# Redesigning an antibody against rubredoxin

The target was a rubredoxin from Euryarchaeota, one of a family of small iron-binding proteins that carry electrons. The antibody was modelled against a patch of short strands and loops, where hydrophobic side chains lie among charged ones.

Target sequence: MQRGRYGLQKRLKTRIISDKVFNTKGELMSMAKWQCLECAYMYNPEKGDKSQNVPPGTPFEKLPKTWRCPECKVSIQKYGVFVRRD

Starting antibody Fv: VH: EVKLQESGAELVKPGASVKLSCKASGYTFTSNNVDWVKQRPGQGLEWIGNIVPQEGIINYNEKFKNKATLTVDTSSSTAYMQLSSLTSDDSAVYYCARRYFVKKDGKVTREEFWGQGTSVTVSS VL: DIVMTQSQKFMSTSVGDRVSITCKASQNIFNALSWYQQKPGKSPKPLIYWATRRYTGVPDRFTGSRSGTDFTLTISNVQSEDLADYFCEQRFGTATTFGAGTKLELK

This is the structural model for those sequences.
């Protein structure tokens, strides 16, 4: 089931049940997977990362600056280590 | 078969610039980092930097940020490194290396290939 | 920068021996260490990544291990073709750094 498909409803009575993430401009943020180029760990936003208290539904762009790859421990702040995978 | 072909040896004068190339063959759609490494005669390896072609992100060793300029042409699967303001300290063999992952029998393994090296000699 | 120290510049060995080449990181790098072999006039050949994992085609007589910040490349049953320089590399820091190398020589 595609997430966000029904995020906007035309009726006020319809509850919008959404785990969508929007930036400050109201744009839907990507739920793309990201791969560590050091160890091949795949960050899956749908699963999050329980080991670092990252809940399911957290896009990669919202990971805290203190987050590290759970496998190889490389910091998210090392540029170019993670690459988007569709 | 993945292969990295580096450009030929360079004999250049001090103060000049040189642009080295590193052409990958065997797969053109992989999102791979390309690393550049310097090795002076009889010395160890120094990392110059890398480029992430998919994201256009470039990381330089601070020592080389005013010496090297990394670029990539994704349509030709070629990485380039320009060295500027050459001095005798820049005389070295320069390698490119690429890494990617292969899924084999359900396991993800890393592959890494190095070019044959480009010798740069700076002489007056 | 993270300093990678290979304290032995040269090691002499004989065919059939077991040899261990060490590399010490100046700080915790977890498993972000690779080993390379380089013969004269050749580019480095990758042997080990993530401290313990062999690249495809690397003989199983090459093994990597880690104890804290101390890393070891062990070559069991040394062969004459194992004559080479061996370098460690860390990719944990923002700048990748290499050890100075250990030259393995046959007696």
């Amino acid at each position: 089931m595609q997430r966000g498909r029904y995020g906007l409803q035309k009726r006020l009575k319809t509850r919008i049940i959404s785990d969508k993430v929007f930036n400050t401009k109201g744009e839907l943020m990507s739920m793309a997977k990201w791969q560590c180029l050091e160890c091949a760990y795949m960050y899956n936003p749908e699963k999050g990362d329980k080991s670092q208290n990252v809940p399911p539904g957290t896009p990669f762009e919202k990971l805290p600056k203190t987050w590290r790859c759970p496998e190889c421990k490389v910091s998210i702040q090392k540029y170019g280590v993670f690459v988007r995978r569709d | 078969e993945v292969k990295l072909q580096e450009s030929g040896a360079e004999l250049v004068k001090p103060g000049a610039s040189v642009k080295l190339s590193c052409k990958a063959s065997g797969y053109t759609f992989t999102s791979n980092n390309v690393d550049w490494v310097k090795q002076r005669p009889g010395q160890g390896l120094e990392w110059i930097g890398n480029i992430v072609p998919q994201e256009g992100i470039i990381n330089y060793n601070e020592k080389f940020k005013n010496k090297a300029t990394l670029t990539v042409d994704t349509s030709s699967s070629t990485a380039y490194m320009q060295l500027s303001s050459l001095t005798s300290d820049d005389s070295a063999v320069y390698y490119c290396a690429r890494r990617y992952f292969v899924k084999k029998d359900g396991k993800v393994t890393r592959e890494e290939f190095w070019g044959q090296g480009t010798s740069v000699t700076v002489s007056s | 920068d993270i300093v990678m120290t290979q304290s032995q510049k040269f090691m002499s060995t004989s065919v059939g021996d077991r040899v261990s080449i060490t590399c010490k990181a100046s700080q915790n790098i977890f498993n972000a260490l690779s080993w390379y072999q380089q013969k004269p006039g050749k580019s480095p050949k990758p042997l080990i990544y993530w401290a313990t994992r062999r690249y495809t085609g690397v003989p199983d007589r090459f093994t990597g291990s880690r104890s804290g910040t101390d890393f070891t490349l062990t070559i069991s049953n040394v062969q004459s073709e194992d004559l080479a320089d061996y370098f460690c590399e860390q990719r944990f820091g923002t700048a990748t750094t290499f050890g100075a190398g250990t030259k393995l020589e046959l007696k």

HC and LC mark the antibody's heavy and light chains, and residues without either label belong to the target. Numbering runs sequentially along each chain and follows no antibody scheme. All structures and binding effects described here came from structure prediction, with no laboratory measurement behind them. Each trial made a change to the reference, meaning the best design up to that point.

## Trial 1: LC G93P

LC Gly93, in CDR-L3, made a hydrogen bond to Lys78 through its own backbone. Relative to the reference, changing it to proline was predicted to make the antibody a far poorer binder.

The variant could not be placed reliably on the target. Proline has no backbone NH and allows few of the conformations open to glycine, so it may have distorted the loop.

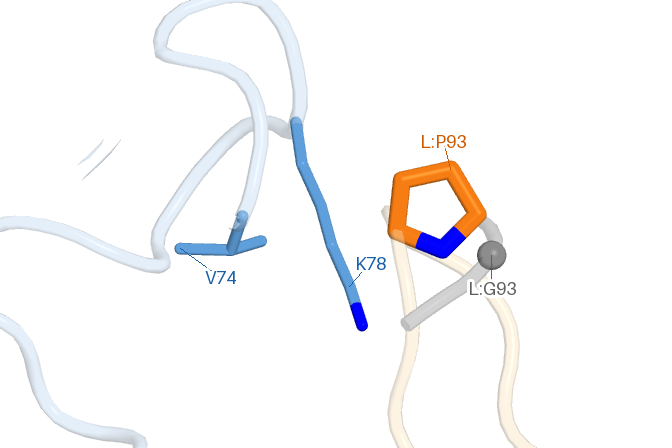
LC G93P laid onto the reference pose near Val74 and Lys78, with the old side chain in gray, the new one in orange and target residues in blue. Here and below, any dashes link polar atoms that lie close in one sampled model; the description keeps to bonds found in a majority of the models.

## Trial 2: HC N33L

HC Asn33, in CDR-H1, only grazed Leu37 and Gly80, and was changed to the similarly sized but nonpolar leucine. The variant's affinity was estimated to be lower than that of the reference.

No dependable pose emerged to explain the loss. Simply putting a hydrophobic group near Leu37 was apparently not enough.

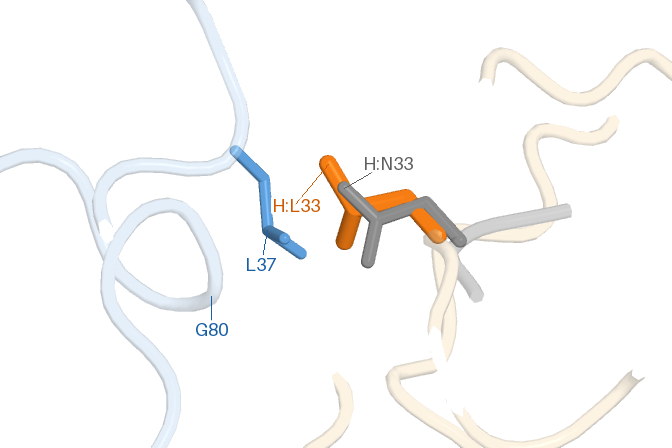
HC N33L with the target's Leu37 and Gly80.

## Trial 3: LC R91H

LC Arg91, in CDR-L3, lay against Glu38 and formed a salt bridge with it, while its backbone hydrogen-bonded to Lys78. With histidine in its place, the antibody was predicted to underperform the reference.

The binding mode became uncertain. Histidine is shorter than arginine and mostly uncharged at neutral pH, so it probably could not sustain the salt bridge.

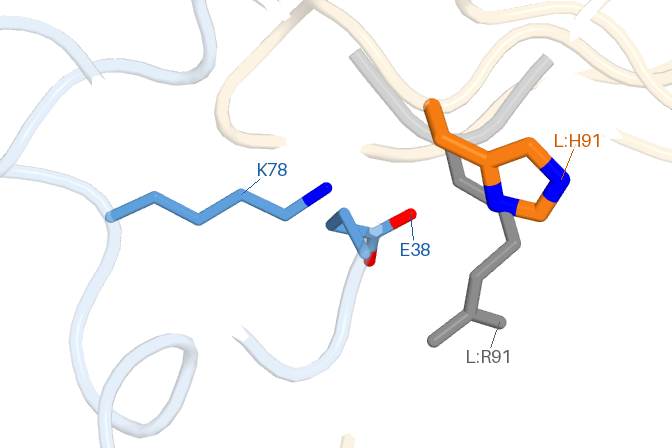
LC R91H with the target's Glu38 and Lys78.

## Trial 4: HC N33D

HC Asn33, at the margin of Leu37 and Gly80, became aspartate, which has nearly the same shape but a negative charge. In the prediction, this made a poorer binder than the reference.

The complex was too uncertain for its contacts to be read. One possibility is that an acid was unwelcome so near the target's Glu38.

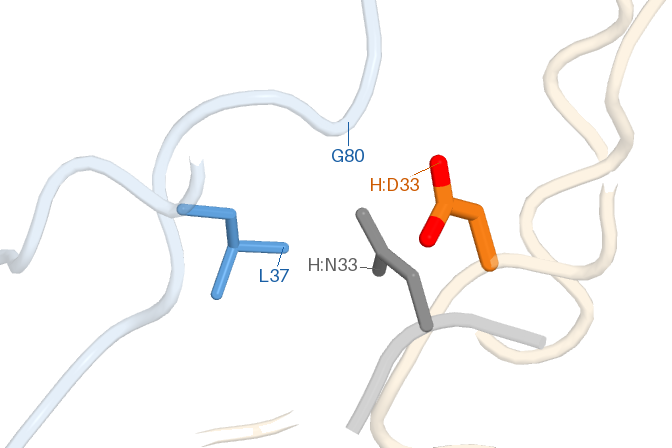
HC N33D beside Leu37 and Gly80.

## Trial 5: LC R91K

Lysine replaced LC Arg91, the salt-bridge partner of Glu38, exchanging one positive side chain for another. Estimated affinity fell below that of the reference.

There was no trustworthy pose to inspect, but charge alone seemed insufficient. Arginine reaches farther, and its flat guanidinium group can meet a carboxylate in a geometry that lysine's amine cannot copy.

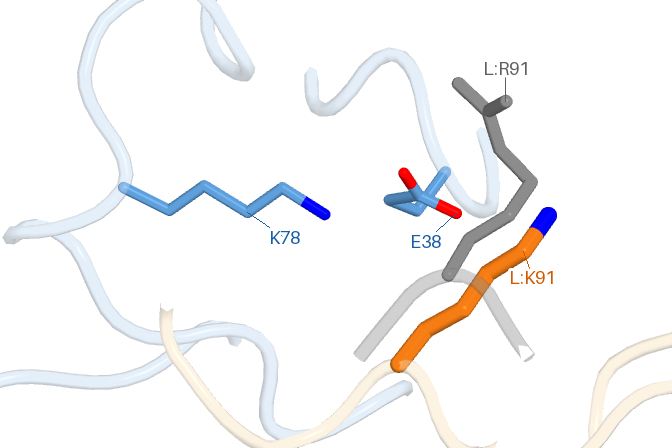
LC R91K beside Glu38 and Lys78.

## Trial 6: LC R91L

LC Arg91 offered Glu38 a surface to rest on as well as a charge, and here it became the nonpolar leucine. With this change, the antibody was predicted to underperform the reference by a wide margin.

Again the model did not settle on a pose. Histidine and lysine could at least offer polar groups, whereas leucine may have left the Glu38 carboxylate without a partner, which would fit the larger loss.

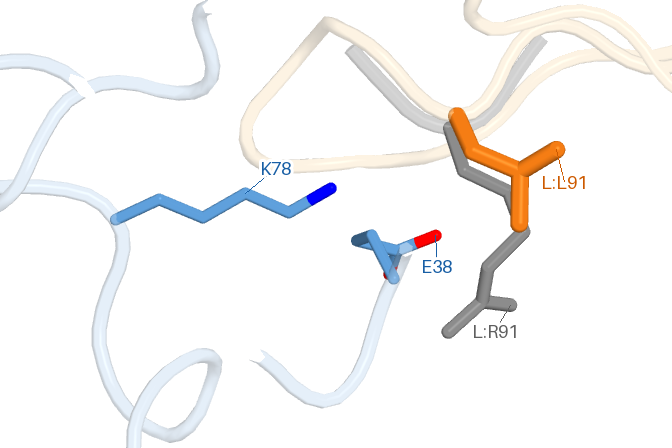
LC R91L laid onto the reference pose, with Glu38 and Lys78.

## Trial 7: HC N33I

Isoleucine, hydrophobic and branched close to the backbone, replaced HC Asn33 where it brushed Leu37 and Gly80. Relative to the reference, the change made the antibody a poorer binder in the model.

Its contacts could not be assigned with confidence. Like leucine and aspartate, isoleucine may have given up asparagine's amide without reaching far enough to gain anything in return.

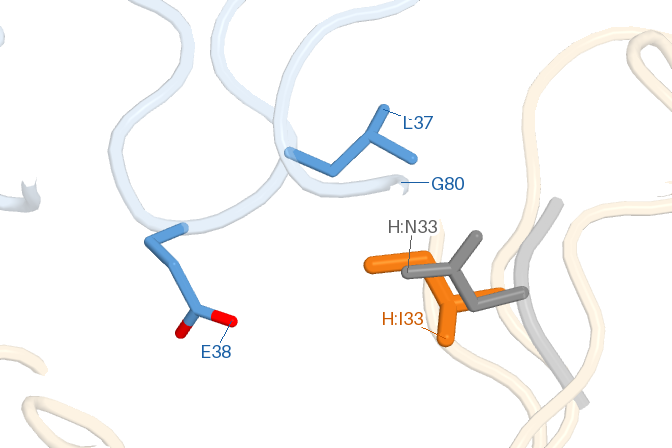
HC N33I laid onto the reference pose, with Leu37, Glu38 and Gly80.

## Trial 8: HC S31Q

HC Ser31, in CDR-H1, made glancing contact with Leu37, Val83 and Arg85, and was changed to the longer glutamine. The variant's affinity was estimated to be close to that of the reference.

Glutamine only skimmed Val83 and Arg85, so its extra length seemed to find no firm partner. Serine stayed.

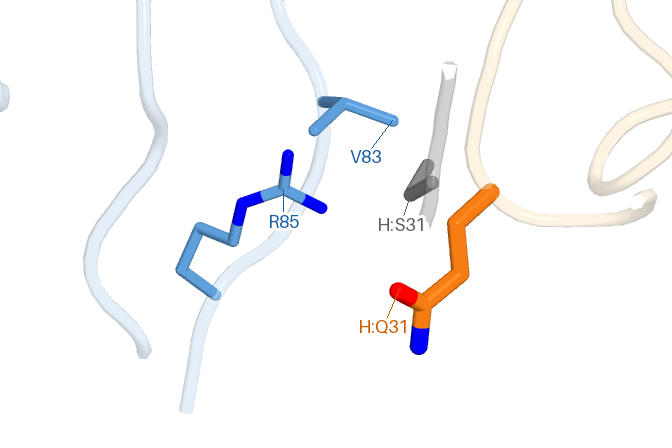
HC S31Q with the target's Val83 and Arg85.

## Trial 9: HC V52S

HC Val52, in CDR-H2, rested against Gly80. With the smaller, polar serine in its place, the antibody was predicted to match the reference.

Serine hardly reached Gly80, which suggested that this bit of packing contributed little in the starting design. The change was not kept.

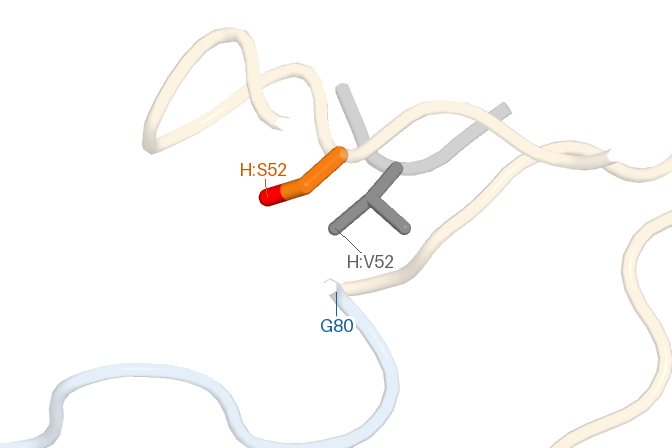
HC V52S beside Gly80.

## Trial 10: HC K104R

HC Lys104 sat in CDR-H3 with no consistent contact with the target. Changing it to arginine produced a binder predicted to be equivalent to the reference.

Arginine did not engage the target either, as might be expected for a charge-preserving swap away from the interface. The starting design remained the reference.

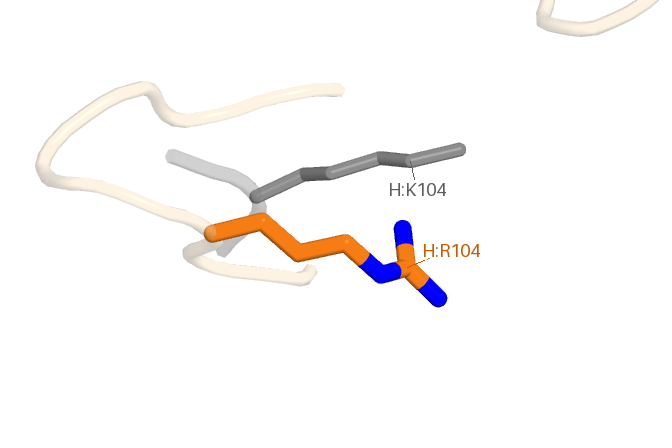
HC K104R, with no target residue near enough to be drawn.

## Trial 11: HC N33Y

HC Asn33, with its faint contacts to Leu37 and Gly80, was changed to tyrosine. This variant's affinity was estimated to be higher than that of the reference.

The tyrosine packed against Leu37 and hydrogen-bonded to Glu38, while a salt bridge between HC Arg110 and Glu38 was lost. The trade probably paid because tyrosine combines a broad ring with a polar tip at a distance that leucine, isoleucine and aspartate cannot reach. The HC N33Y design became the reference.

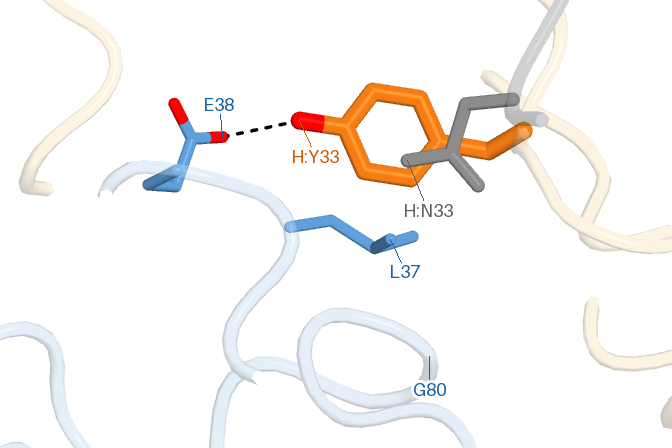
HC N33Y with Leu37, Glu38 and Gly80.

## Trial 12: HC Y33P

HC Tyr33 now touched Leu37 and bonded to Glu38. With proline there instead, the antibody was predicted to underperform the reference.

Proline still lay against Leu37, but the hydrogen bond was gone, and LC Phe92 lost its contact with Val74. Touching Leu37 therefore seemed insufficient without the link to Glu38, although proline's rigid backbone may also have mattered. Tyrosine was retained.

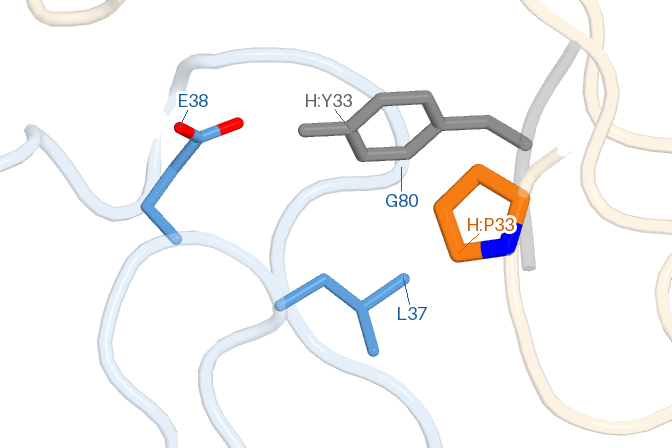
HC Y33P with Leu37, Glu38 and Gly80.

## Trial 13: LC T94Q

LC Thr94, in CDR-L3, only just reached Lys78. Relative to the reference, changing it to glutamine was predicted to make the antibody a better binder.

Glutamine lay along Lys78 and formed a hydrogen bond to the backbone of Tyr79. Its longer side chain probably carried a polar group across a gap that threonine could not span. LC T94Q joined HC N33Y in the reference.

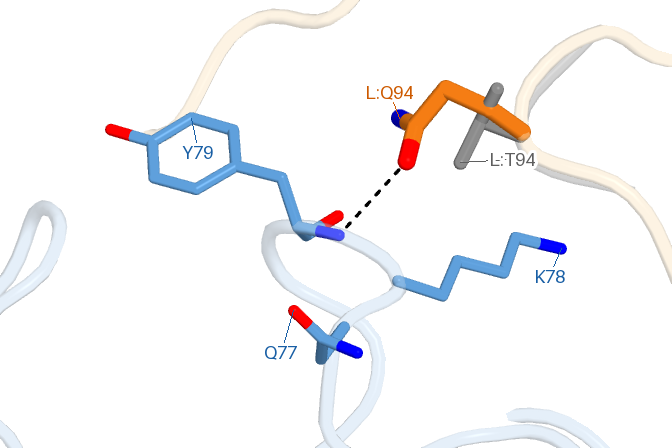
LC T94Q with Gln77, Lys78 and Tyr79, the earlier antibody laid onto the new pose.

## Trial 14: HC I57T

HC Ile57, in CDR-H2, sat against Tyr79 and Gly80, and was changed to the smaller, more polar threonine. Estimated affinity stayed close to that of the reference.

Threonine touched the same residues. Elsewhere, HC Gln54 gained a hydrogen bond to the Arg84 backbone and HC Asn59 gained packing against Tyr79, with no clear net benefit. Threonine's similar branching may have let it stand in for isoleucine, but the change was not adopted.

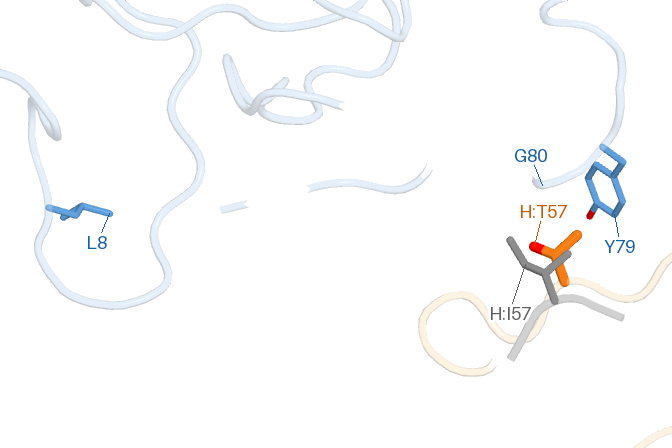
HC I57T with the target's Leu8, Tyr79 and Gly80.

## Trial 15: LC A32L

LC Ala32, in CDR-L1, had no stable contact with the target. With leucine in its place, the antibody was predicted to outperform the reference.

Leucine nestled against Glu38, Cys72 and Val74, and HC Phe101 picked up a contact with Gln35. The larger side chain likely filled space that alanine had left empty between the target's loops. LC A32L was carried forward with HC N33Y and LC T94Q.

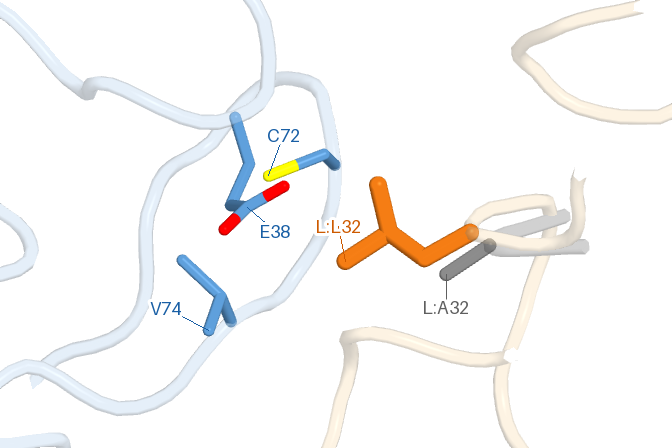
LC A32L with Glu38, Cys72 and Val74.

## Trial 16: HC I57W

HC Ile57, still resting on Tyr79 and Gly80, was changed to the much bulkier tryptophan. The model rated the result an equivalent binder to the reference.

Tryptophan packed against those same residues. Since threonine, isoleucine and tryptophan all fared alike, this position probably had room to spare and little more to gain from size. Isoleucine stayed.

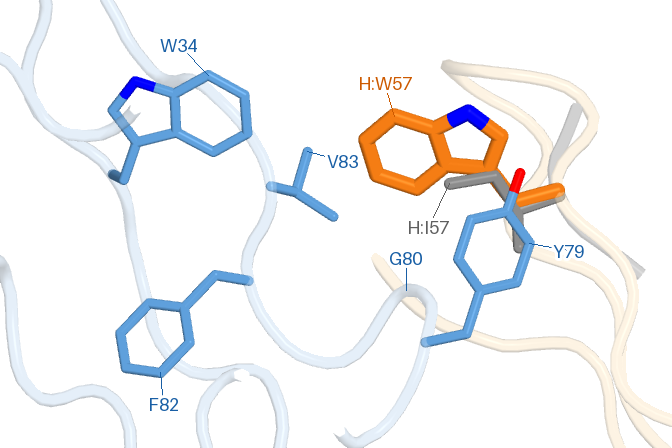
HC I57W with Trp34, Tyr79, Gly80, Phe82 and Val83.

## Trial 17: LC Q94N

In the current reference, LC Gln94 lay against Lys78 and hydrogen-bonded to the backbones of Gln77 and Tyr79. It was changed to asparagine, which is one methylene shorter. The variant's affinity was estimated to be near that of the reference.

Asparagine lost those hydrogen bonds and merely brushed Lys78. The contacts did not explain the even result, which cast doubt on crediting glutamine's earlier gain to reach alone. Glutamine was kept.

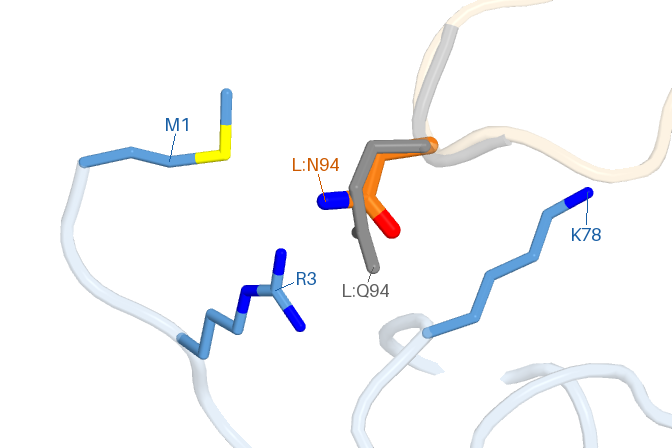
LC Q94N with Met1, Arg3 and Lys78, the earlier antibody laid onto the new pose.

## Trial 18: HC Y33P

Proline replaced HC Tyr33 again, this time alongside LC Leu32 and LC Gln94. In this setting, tyrosine packed against Leu37 and Glu38 and hydrogen-bonded to the latter. With the change in place, the antibody was predicted to underperform the reference.

Proline held on to Leu37 alone. HC Ser31 gained a hydrogen bond to Arg85, but HC Gln54 lost its own bond to that residue, HC Asn32 came away from Leu37, and HC Phe101 from Gln35. As before, the missing link to Glu38 was a likely cause, perhaps compounded by a shift in the loop. The reference was unchanged.

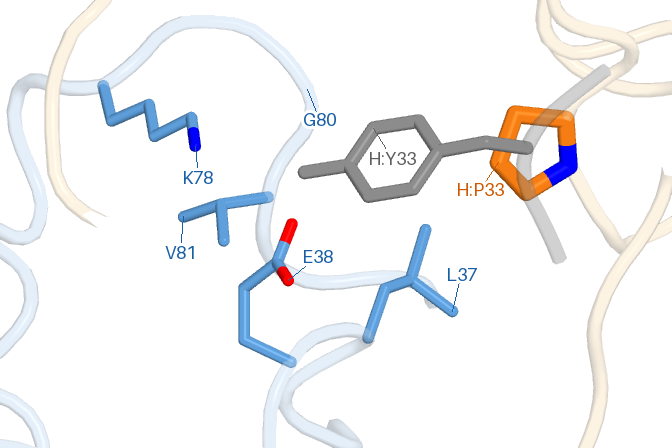
HC Y33P with Leu37, Glu38, Lys78, Gly80 and Val81.

## The final design: HC N33Y/LC A32L/LC T94Q

The best design was HC N33Y/LC A32L/LC T94Q. It was predicted to bind far better than the starting antibody, although confidence in its modelled interface was only moderate.

Final sequence: VH: EVKLQESGAELVKPGASVKLSCKASGYTFTSNYVDWVKQRPGQGLEWIGNIVPQEGIINYNEKFKNKATLTVDTSSSTAYMQLSSLTSDDSAVYYCARRYFVKKDGKVTREEFWGQGTSVTVSS VL: DIVMTQSQKFMSTSVGDRVSITCKASQNIFNLLSWYQQKPGKSPKPLIYWATRRYTGVPDRFTGSRSGTDFTLTISNVQSEDLADYFCEQRFGQATTFGAGTKLELK

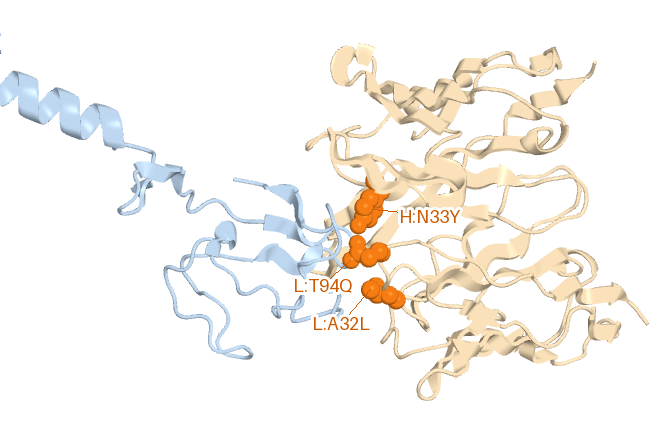
The final complex, with the target in pale blue, the antibody in pale orange and the side chains that differ from the start as orange spheres.

## What this rubredoxin wants from a binder

The predictions favored a binder that surrounded Glu38 and covered the nonpolar surface beside it. That meant arginine at LC 91 for the salt bridge, tyrosine at HC 33 to lie on Leu37 while bonding to Glu38, and a hydrophobic side chain such as leucine at LC 32 to reach Cys72 and Val74. Aromatic residues, including HC Phe101, LC Trp50 and LC Phe92, lined this region in the model, though no trial tested them.

Along the loop from Gln77 to Tyr79, the predictions favored glycine at LC 93 and an amide side chain at LC 94, where glutamine and asparagine did about equally well. The changes tried at HC 31, HC 52, HC 57 and HC 104 made little computed difference.

The changes to avoid, by these predictions, were proline at LC 93 or HC 33, leucine, isoleucine or aspartate at HC 33, and every replacement tried for LC Arg91, especially leucine but even the like-charged lysine.